Shaping an antibody against a cupin domain

An arginine, long and positively charged, sits on one of the strands of our target, an (S)-ureidoglycine aminohydrolase cupin domain-containing protein. It shares the site with tryptophans, glycines and a loop rich in serine and threonine.

The target sequence: MVKATVMSDATTADPGKHILKSTSTTPGQTEVSQGLWGGNGLRTGIWEVTPGTFTSTRDGYNEICQILSGTATITESNGNSFDIGPGSLFVTPAGWEGTWTIHTTLRKMWVVQDISGAVD

The starting antibody Fv: VH: QVQLQQSGPRLVRPSQTLSLTCAISGDSVGNSFRIWSWIRQSPSRGLEWLGRTSYRSKWYNDYAVSVKSRITVNPDTSRNQFTLQLNSVTPEDTALYYCARERPVPASPILVYWGQGTLVTVSS VL: QSALTQPASVSGSPGQSITISCTGTSSDDVNMNYVSWYQQHPDKAPKVLLYDVSWRPSGVSSRFSGSKSGNTASLTISGLQAEDQADYHCSSATISSYDVFGGGTKLTVL

Here is the predicted structure of the unmutated complex.
């Protein structure tokens, strides 16, 4: 039987223990991801990160996300920047490169669609 | 495609500095969305991450606590390579050393591109 | 010591399924949501099989699958083949280190 998977309150759910943000340029910045569901190159979950700056790429996948809490400034590799906060909905398509500067602890829901499946 | 080619001596005496080089083709050490790492492997310790370098308007380095007092990772944009220096080596530093490039994935980066490995023996 | 514990060895016969475990230690530092698995044949660098517990990169056989229950991640290899004989390493991250590895598991195909 195929059943729905639900996270009743993504904004307040406990995503687990934070770990160091590997792409961070801010000493001590941490993150945590909690997957909810996935299959066939598609998955979704929540993610949380503490204040600081990190680099981010979309190598072989698209990401759709909505900010649940916290604020940040996104700076794209072409120099464009924009602010995000609760309610912001945006897409970073495959090939996207950019930097996130987190101003207050930020949480997002995310949907990732793997378009090549490649890890290169 | 990205390839990592290692070079450096295979025998180092105790108290000396171990120095290894990783030459990059198919990418740039100065690419601001890449992270370049050194890992070692020994029978007693298994795989052990040592440190990394990355460029984002300036160079950033992070080192494993176990070696941070002795390690330096140096990028070289003109030769498109990065080096490992580990000072004051002891026989416990005998290991197979790898360079690698991290590939960020949705939650965490993974080590996809590895050099061929360099076995370094530290002994008198 | 490693924050991740793996059995030293496992064995299986061709066609069987085997499972290799990776358990976070009593330390609160390790988040098992971030477990990756690497395969390493003799004299070769490790090759990533899975990341984020269960995600399989393109080019990796669907015979490899991953799961997690509590503080233990598992790599399952179905339809075991001779070329699966190798060392298998789990890895994750902590609040104090970007990459930590388990001790490795030698898989013998009988």
């Amino acid at each position: 039987m195929v059943k729905a998977t639900v996270m009743s309150d993504a904004t307040t759910a406990d995503p687990g223990k934070h770990i160091l943000k590997s792409t961070s340029t801010t000493p001590g910045q941490t993150e945590v991801s909690q997957g909810l569901w996935g299959g066939n190159g598609l998955r979704t979950g929540i993610w949380e990160v503490t204040p600081g700056t990190f680099t981010s790429t979309r190598d072989g996948y698209n990401e759709i996300c909505q900010i649940l809490s916290g604020t940040a400034t996104i700076t794209e590799s072409n120099g464009n920047s924009f602010d995000i906060g609760p309610g912001s909905l945006f897409v970073t398509p495959a090939g996207w490169e950019g930097t996130w500067t987190i101003h207050t602890t930020l949480r997002k829901m995310w949907v990732v669609q793997d378009i090549s499946g490649a890890v290169d | 495609q990205v390839q990592l080619q290692q070079s450096g001596p295979r025998l180092v005496r105790p108290s000396q500095t171990l120095s290894l080089t990783c030459a990059i083709s198919g990418d740039s050490v100065g690419n601001s969305f890449r992270i370049w790492s050194w890992i070692r492997q020994s029978p007693s310790r298994g795989l052990e991450w040592l440190g990394r370098t990355s460029y984002r308007s300036k160079w950033y380095n992070d080192y494993a606590v176990s070696v941070k007092s002795r390690i330096t990772v140096n990028p070289d944009t003109s030769r498109n390579q990065f080096t490992l220096q580990l000072n004051s080596v002891t026989p416990e530093d005998t290991a197979l050393y790898y360079c690698a490039r991290e590939r960020p994935v949705p939650a965490s980066p993974i080590l996809v591109y590895w050099g061929q490995g360099t076995l370094v023996t530290v002994s008198s | 010591q490693s924050a991740l514990t793996q059995p030293a060895s496992v064995s299986g016969s061709p066609g069987q399924s085997i499972t290799i475990s990776c358990t976070g230690t009593s330390s609160d530092d390790v988040n098992m949501n971030y477990v990756s698995w690497y395969q390493q044949h003799p004299d070769k660098a490790p090759k990533v099989l899975l990341y984020d517990v269960s995600w399989r990169p393109s080019g990796v056989s669907s015979r490899f699958s991953g799961s997690k229950s509590g503080n233990t991640a598992s790599l399952t290899i179905s339809g075991l083949q001779a070329e699966d004989q190798a060392d298998y390493h789990c890895s994750s991250a902590t609040i104090s280190s970007y990459d930590v590895f388990g001790g490795g598991t030698k898989l013998t195909v009988l």

Every structure and outcome here is computed, and none has been checked by experiment. Antibody residues carry HC or LC for heavy or light chain and are numbered sequentially along each, while unprefixed residues, like that arginine, Arg43, belong to the target. Each candidate is made from the best design so far, called the template.

What does HC P109D do to a CDR-H3 proline that rests against Ser22? The candidate is superior by the score and becomes the template. The aspartate hydrogen-bonds to Ser22, and HC Arg56 and HC Arg101 gain bonds to the target's backbone. A serine hydroxyl probably prefers a polar partner to a proline ring.

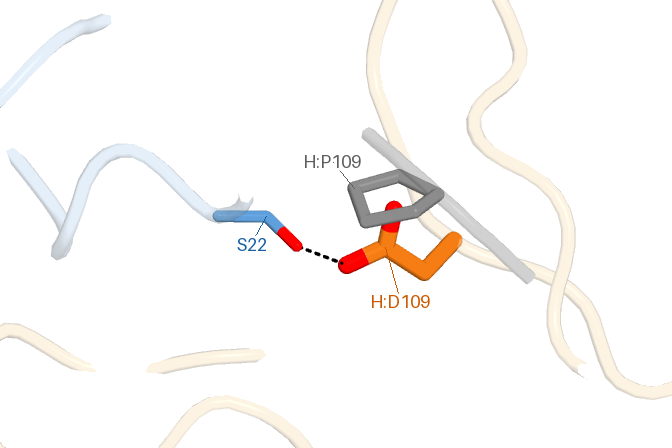
HC P109D beside Ser22, with the old side chain gray, the new one orange and the target blue. Each close-up shows one of several predicted models, with close polar atoms joined by dashes; the discussion ignores those that don't recur across predictions.

How about HC F33G/R34Q with LC T94I? HC Phe33 lies against Thr57, Asp59 and Glu97, HC Arg34 forms a salt bridge with Asp59, and LC Thr94 bonds to Leu20 backbone to backbone. By the model, this candidate is far less likely to bind. The glycine and isoleucine make no lasting contact, and the glutamine only grazes Asp59. Losing a ring and a charge pair probably hurts, though the blame cannot be divided.

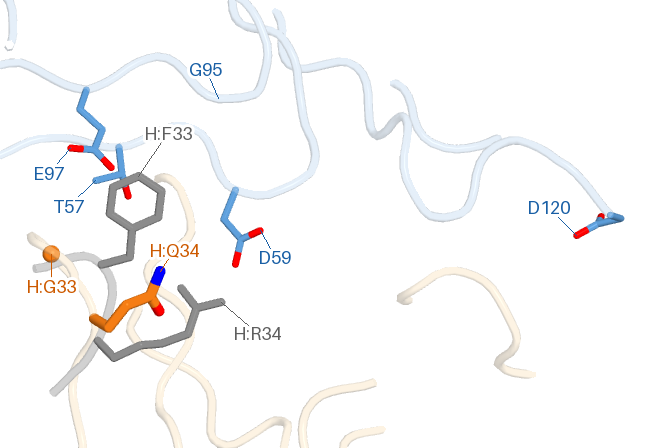
HC F33G/R34Q near Thr57, Asp59 and Glu97.

What comes of LC W55L, where a CDR-L2 tryptophan covers Gly38, Gly39 and Arg43? The result is inferior by the score. Leucine keeps only Arg43. Glycines leave backbone exposed, and a flat ring likely covers it better than a branched chain.

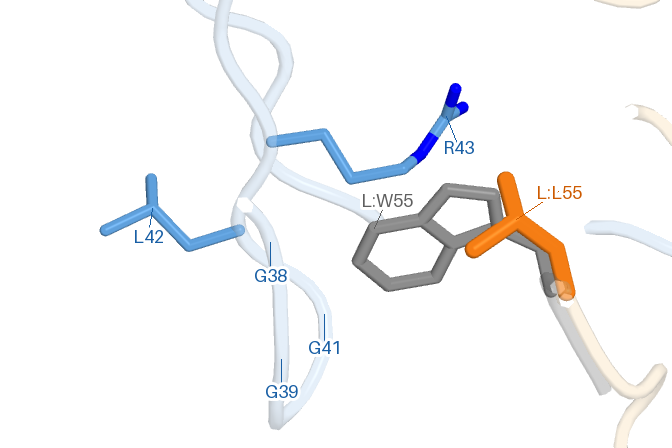
LC W55L with Gly38, Gly39 and Arg43.

What if HC R56Y/R101H joins LC Y34F? All three original residues hydrogen-bond to target backbone: HC Arg56 at Thr23 and Ser24, HC Arg101 at Asp120, and LC Tyr34 at Ser33. The candidate is far inferior by the score. The model cannot place it reliably, so there are no new contacts to interpret. Disturbing those bonds together is a plausible cause.

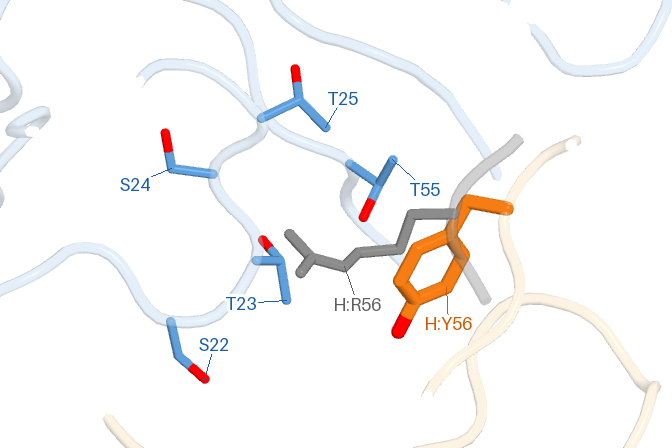
HC R56Y, laid onto the template's pose, near Thr23, Ser24 and Thr55.

How does LC T94F fare, given the threonine's backbone bond with Leu20? Binding is less likely, by the model. The phenylalanine merely brushes Ile19, and the bond is gone. A bulky side chain may nudge CDR-L3 out of line, which would explain how a swap breaks a bond between backbones.

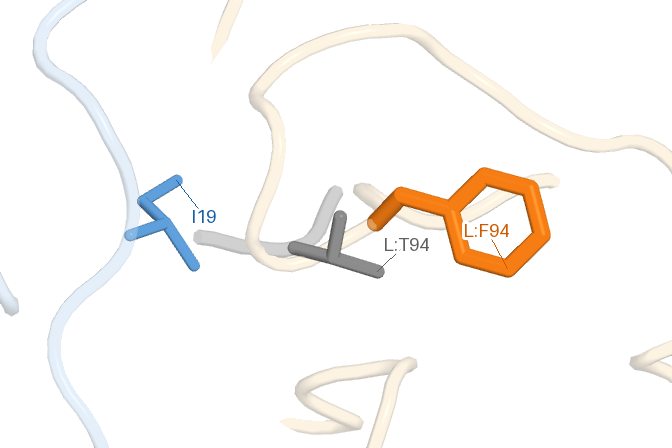
LC T94F next to Ile19.

And HC P106L, at a proline nestled against Arg43, Tyr61 and Val112? The score is about level, so the template stays. Leucine meets the same residues, suggesting that either nonpolar side chain serves.

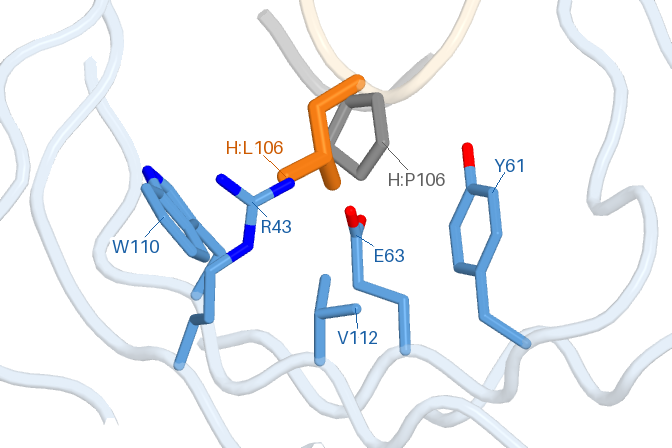
HC P106L among Arg43, Tyr61 and Val112.

What follows from HC A107D with LC D29I/Y34L? HC Ala107 skims Glu31 and Ser33, LC Asp29 skims Lys17, and LC Tyr34 leans on Ile19 while bonding to Ser33. The model rates binding far less likely. Of the new residues, only the leucine keeps even a faint contact, with Ile19, and HC Arg103 loses its salt bridge to Asp59. The missing tyrosine and a negative charge near Glu31 could both contribute.

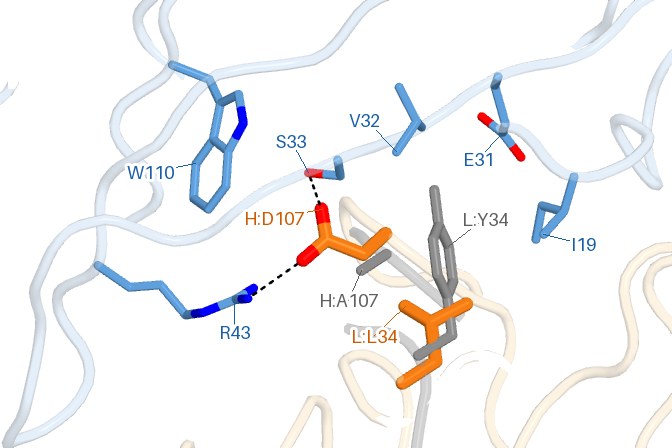
LC Y34L and HC A107D around Ile19, Glu31 and Ser33.

What happens with LC Y51F, at a framework tyrosine touching Val119? It is about as likely to bind, by the model, and is not kept. Phenylalanine still touches Val119, so the hydroxyl seems to add little in this template.

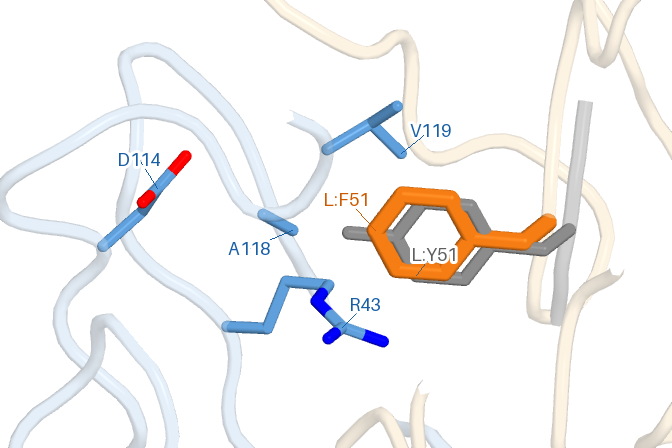
LC Y51F near Arg43, Asp114 and Val119.

What does LC Y34T do alone, at the tyrosine spanning Ile19 and the Ser33 backbone? By the score, it is inferior. Threonine hardly reaches Ile19 and loses the Ser33 bond. It has a hydroxyl too, but apparently on too short a side chain.

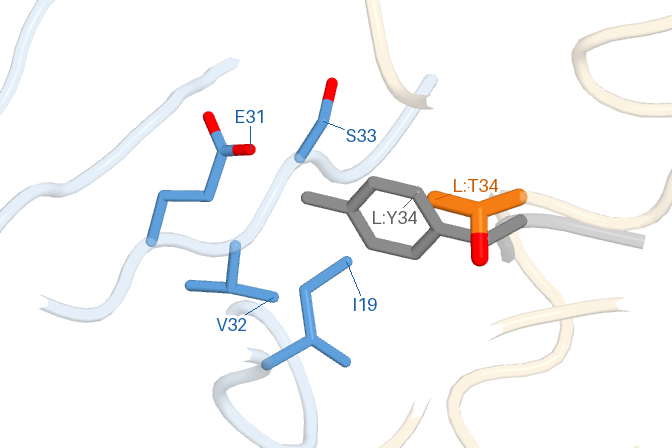
LC Y34T facing Ile19 and Ser33.

What about LC D99L, at a CDR-L3 aspartate with no stable target contact? This candidate is more likely to bind, by the model, and takes over as the template. Leucine makes no stable contact either. Elsewhere, HC Phe33 gains Ser56, HC Pro104 gains Thr23, and HC Arg56 replaces HC Arg52 in bonding to the Ser22 backbone. The effect may be indirect, and the contacts do not settle why.

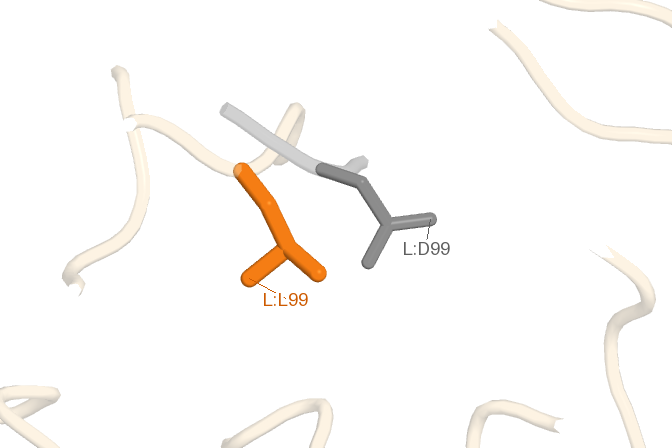
LC D99L, with no target residue close enough to draw.

How does LC S97F play out, where the serine sits against Leu20? It comes out inferior by the score. Despite its size, phenylalanine only grazes Leu20, and several heavy-chain contacts rearrange. There may be no room for a ring, even beside a hydrophobic neighbor.

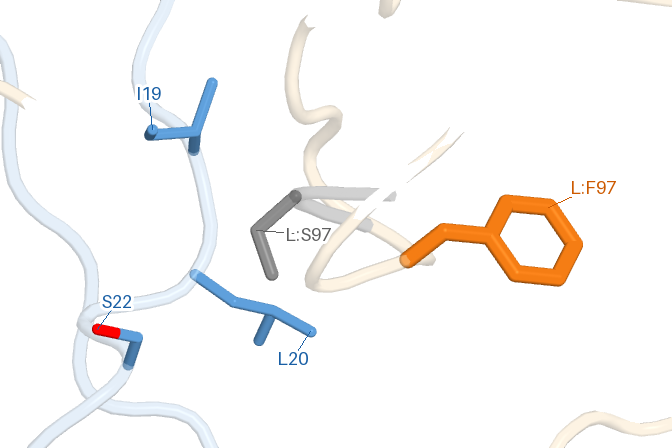
LC S97F alongside Ile19, Leu20 and Ser22.

What if LC D52K reverses the charge of an aspartate paired with Arg43? Binding becomes far less likely, by the model. The lysine bonds to Ser33 instead, and HC Arg34 trades its salt bridges with Asp59 and Asp120 for one with Glu97. Turning attraction to Arg43 into repulsion is the likely cause.

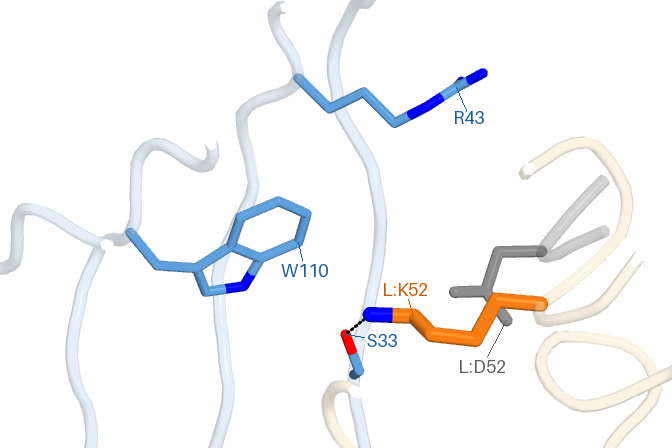
LC D52K with Ser33, Arg43 and Trp110.

Where does LC N31S/W55F/S96N lead? LC Asn31 bonds to the Lys17 backbone, LC Trp55 now lies on Gly38, Leu42 and Arg43, and LC Ser96 just reaches Leu20. Superior by the score, the candidate becomes the template. The new serine loses the Lys17 bond, but LC Asp28 gains one to that residue. The phenylalanine contacts Gly35, Trp37, Gly38, Arg43 and Trp110, the asparagine settles against Leu20, and LC Tyr51 bonds to Arg43. The smaller ring may fit more snugly, though no single swap can take the credit.

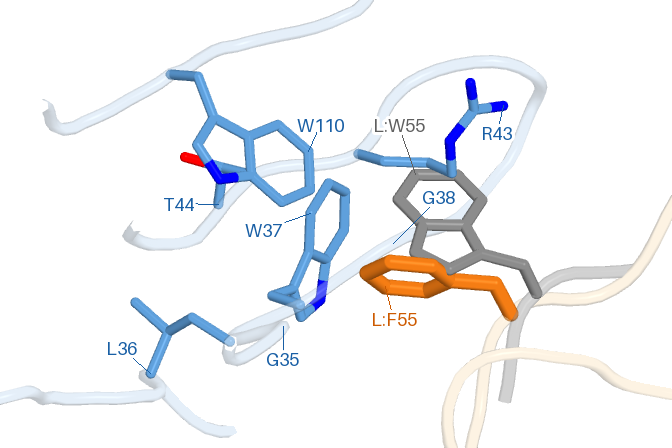
LC W55F among Gly35, Trp37, Gly38, Arg43 and Trp110.

What does LC T94A/I95P/S97E do to CDR-L3? Here LC Ile95 touches Lys17 and holds the backbone bond with Leu20, while LC Thr94 and LC Ser97 lightly brush the same target loop. The candidate proves far inferior by the score. Proline scarcely meets Leu20, and the alanine and glutamate have no lasting partner. Proline lacks a backbone NH and restricts loop shape, which could explain the lost bond, but the other swaps may share the blame.

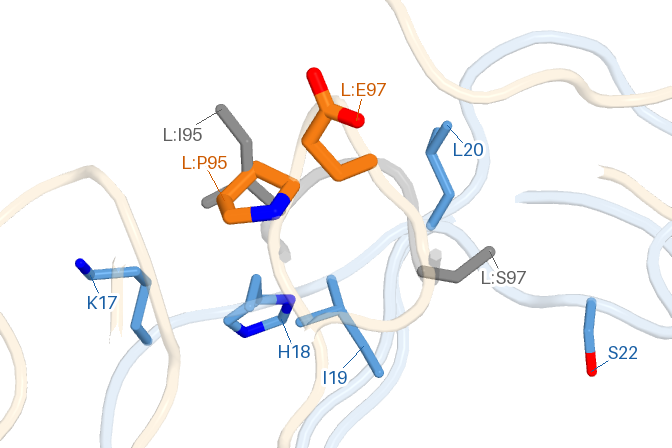
LC I95P/S97E along Lys17, Ile19, Leu20 and Ser22.

And LC D29Y, at an aspartate on the fringe of Lys17? The score is essentially unchanged, and the template stands. Tyrosine finds no steady partner, suggesting that this position lies at the edge of the interface.

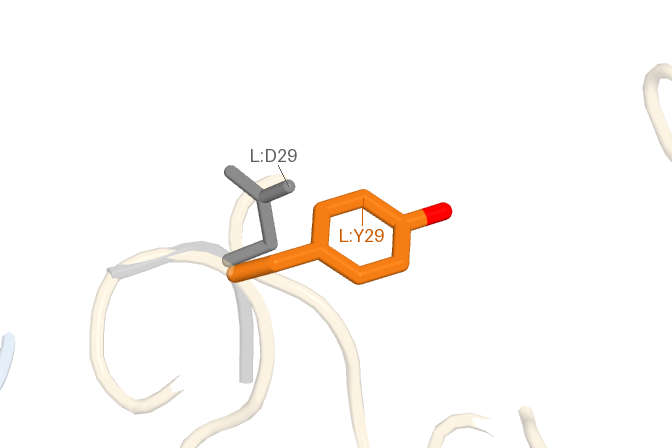
LC D29Y, with no target residue within drawing range.

What results from LC F55G, at the ring touching Gly35, Trp37, Gly38, Arg43 and Trp110? The model finds the candidate less likely to bind. Glycine makes only glancing contact with Arg43 and Asp114, and the antibody shifts on the target. The ring probably helps seat it.

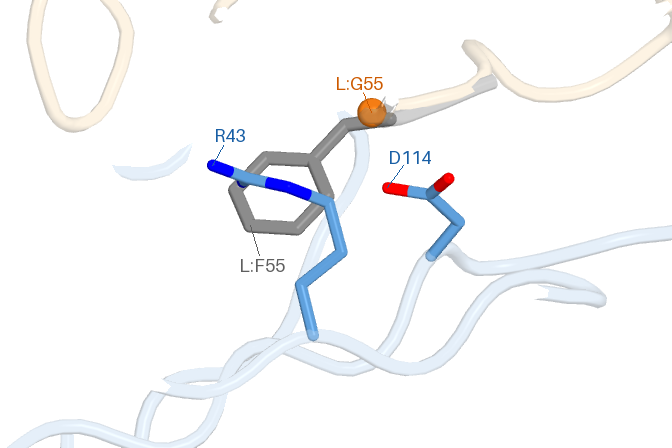
LC F55G near Arg43 and Asp114, with the template laid onto the new pose.

The best design overall carries HC P109D and LC N31S/W55F/S96N/D99L. It is far superior to the start by the score, and its interface is predicted with confidence.

Its sequence: VH: QVQLQQSGPRLVRPSQTLSLTCAISGDSVGNSFRIWSWIRQSPSRGLEWLGRTSYRSKWYNDYAVSVKSRITVNPDTSRNQFTLQLNSVTPEDTALYYCARERPVPASDILVYWGQGTLVTVSS VL: QSALTQPASVSGSPGQSITISCTGTSSDDVSMNYVSWYQQHPDKAPKVLLYDVSFRPSGVSSRFSGSKSGNTASLTISGLQAEDQADYHCSSATINSYLVFGGGTKLTVL

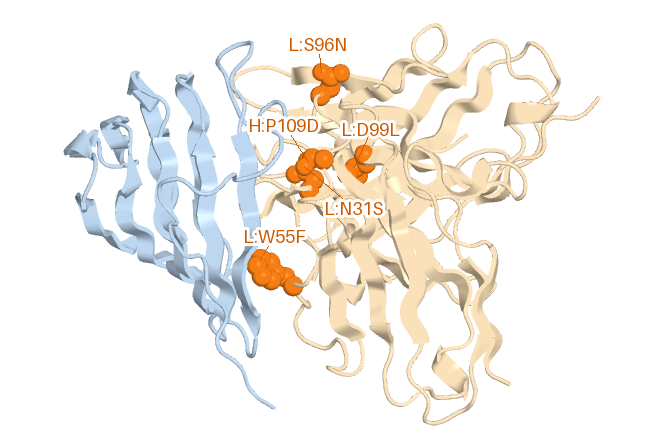
The whole final complex, with the target pale blue, the antibody pale orange and the changed side chains as orange spheres.

So what does this target want? The predictions favor an aromatic ring at LC 55, over Gly38 and Arg43, and a tyrosine at LC 34 that reaches both Ile19 and the Ser33 backbone. They also favor light-chain loops shaped for backbone hydrogen bonds, from LC Asp28 and LC Val30 to Lys17 and from LC Ile95 to Leu20. The modelled heavy chain contributes a ring at HC 33 against Thr55 through Thr57, an arginine at HC 34 for Asp59, and another at HC 56 for the backbone of Ser22 and Ser24, though these positions were changed only in combinations.

Aspartate at HC 109 and LC 52 and leucine at LC 99 are preferred too, although none is among the final design's main contacts. The predictions argue against a positive charge at LC 52, bulky rings at LC 94 or LC 97, giving up the ring at LC 34 or LC 55 and, less certainly, a proline at LC 95.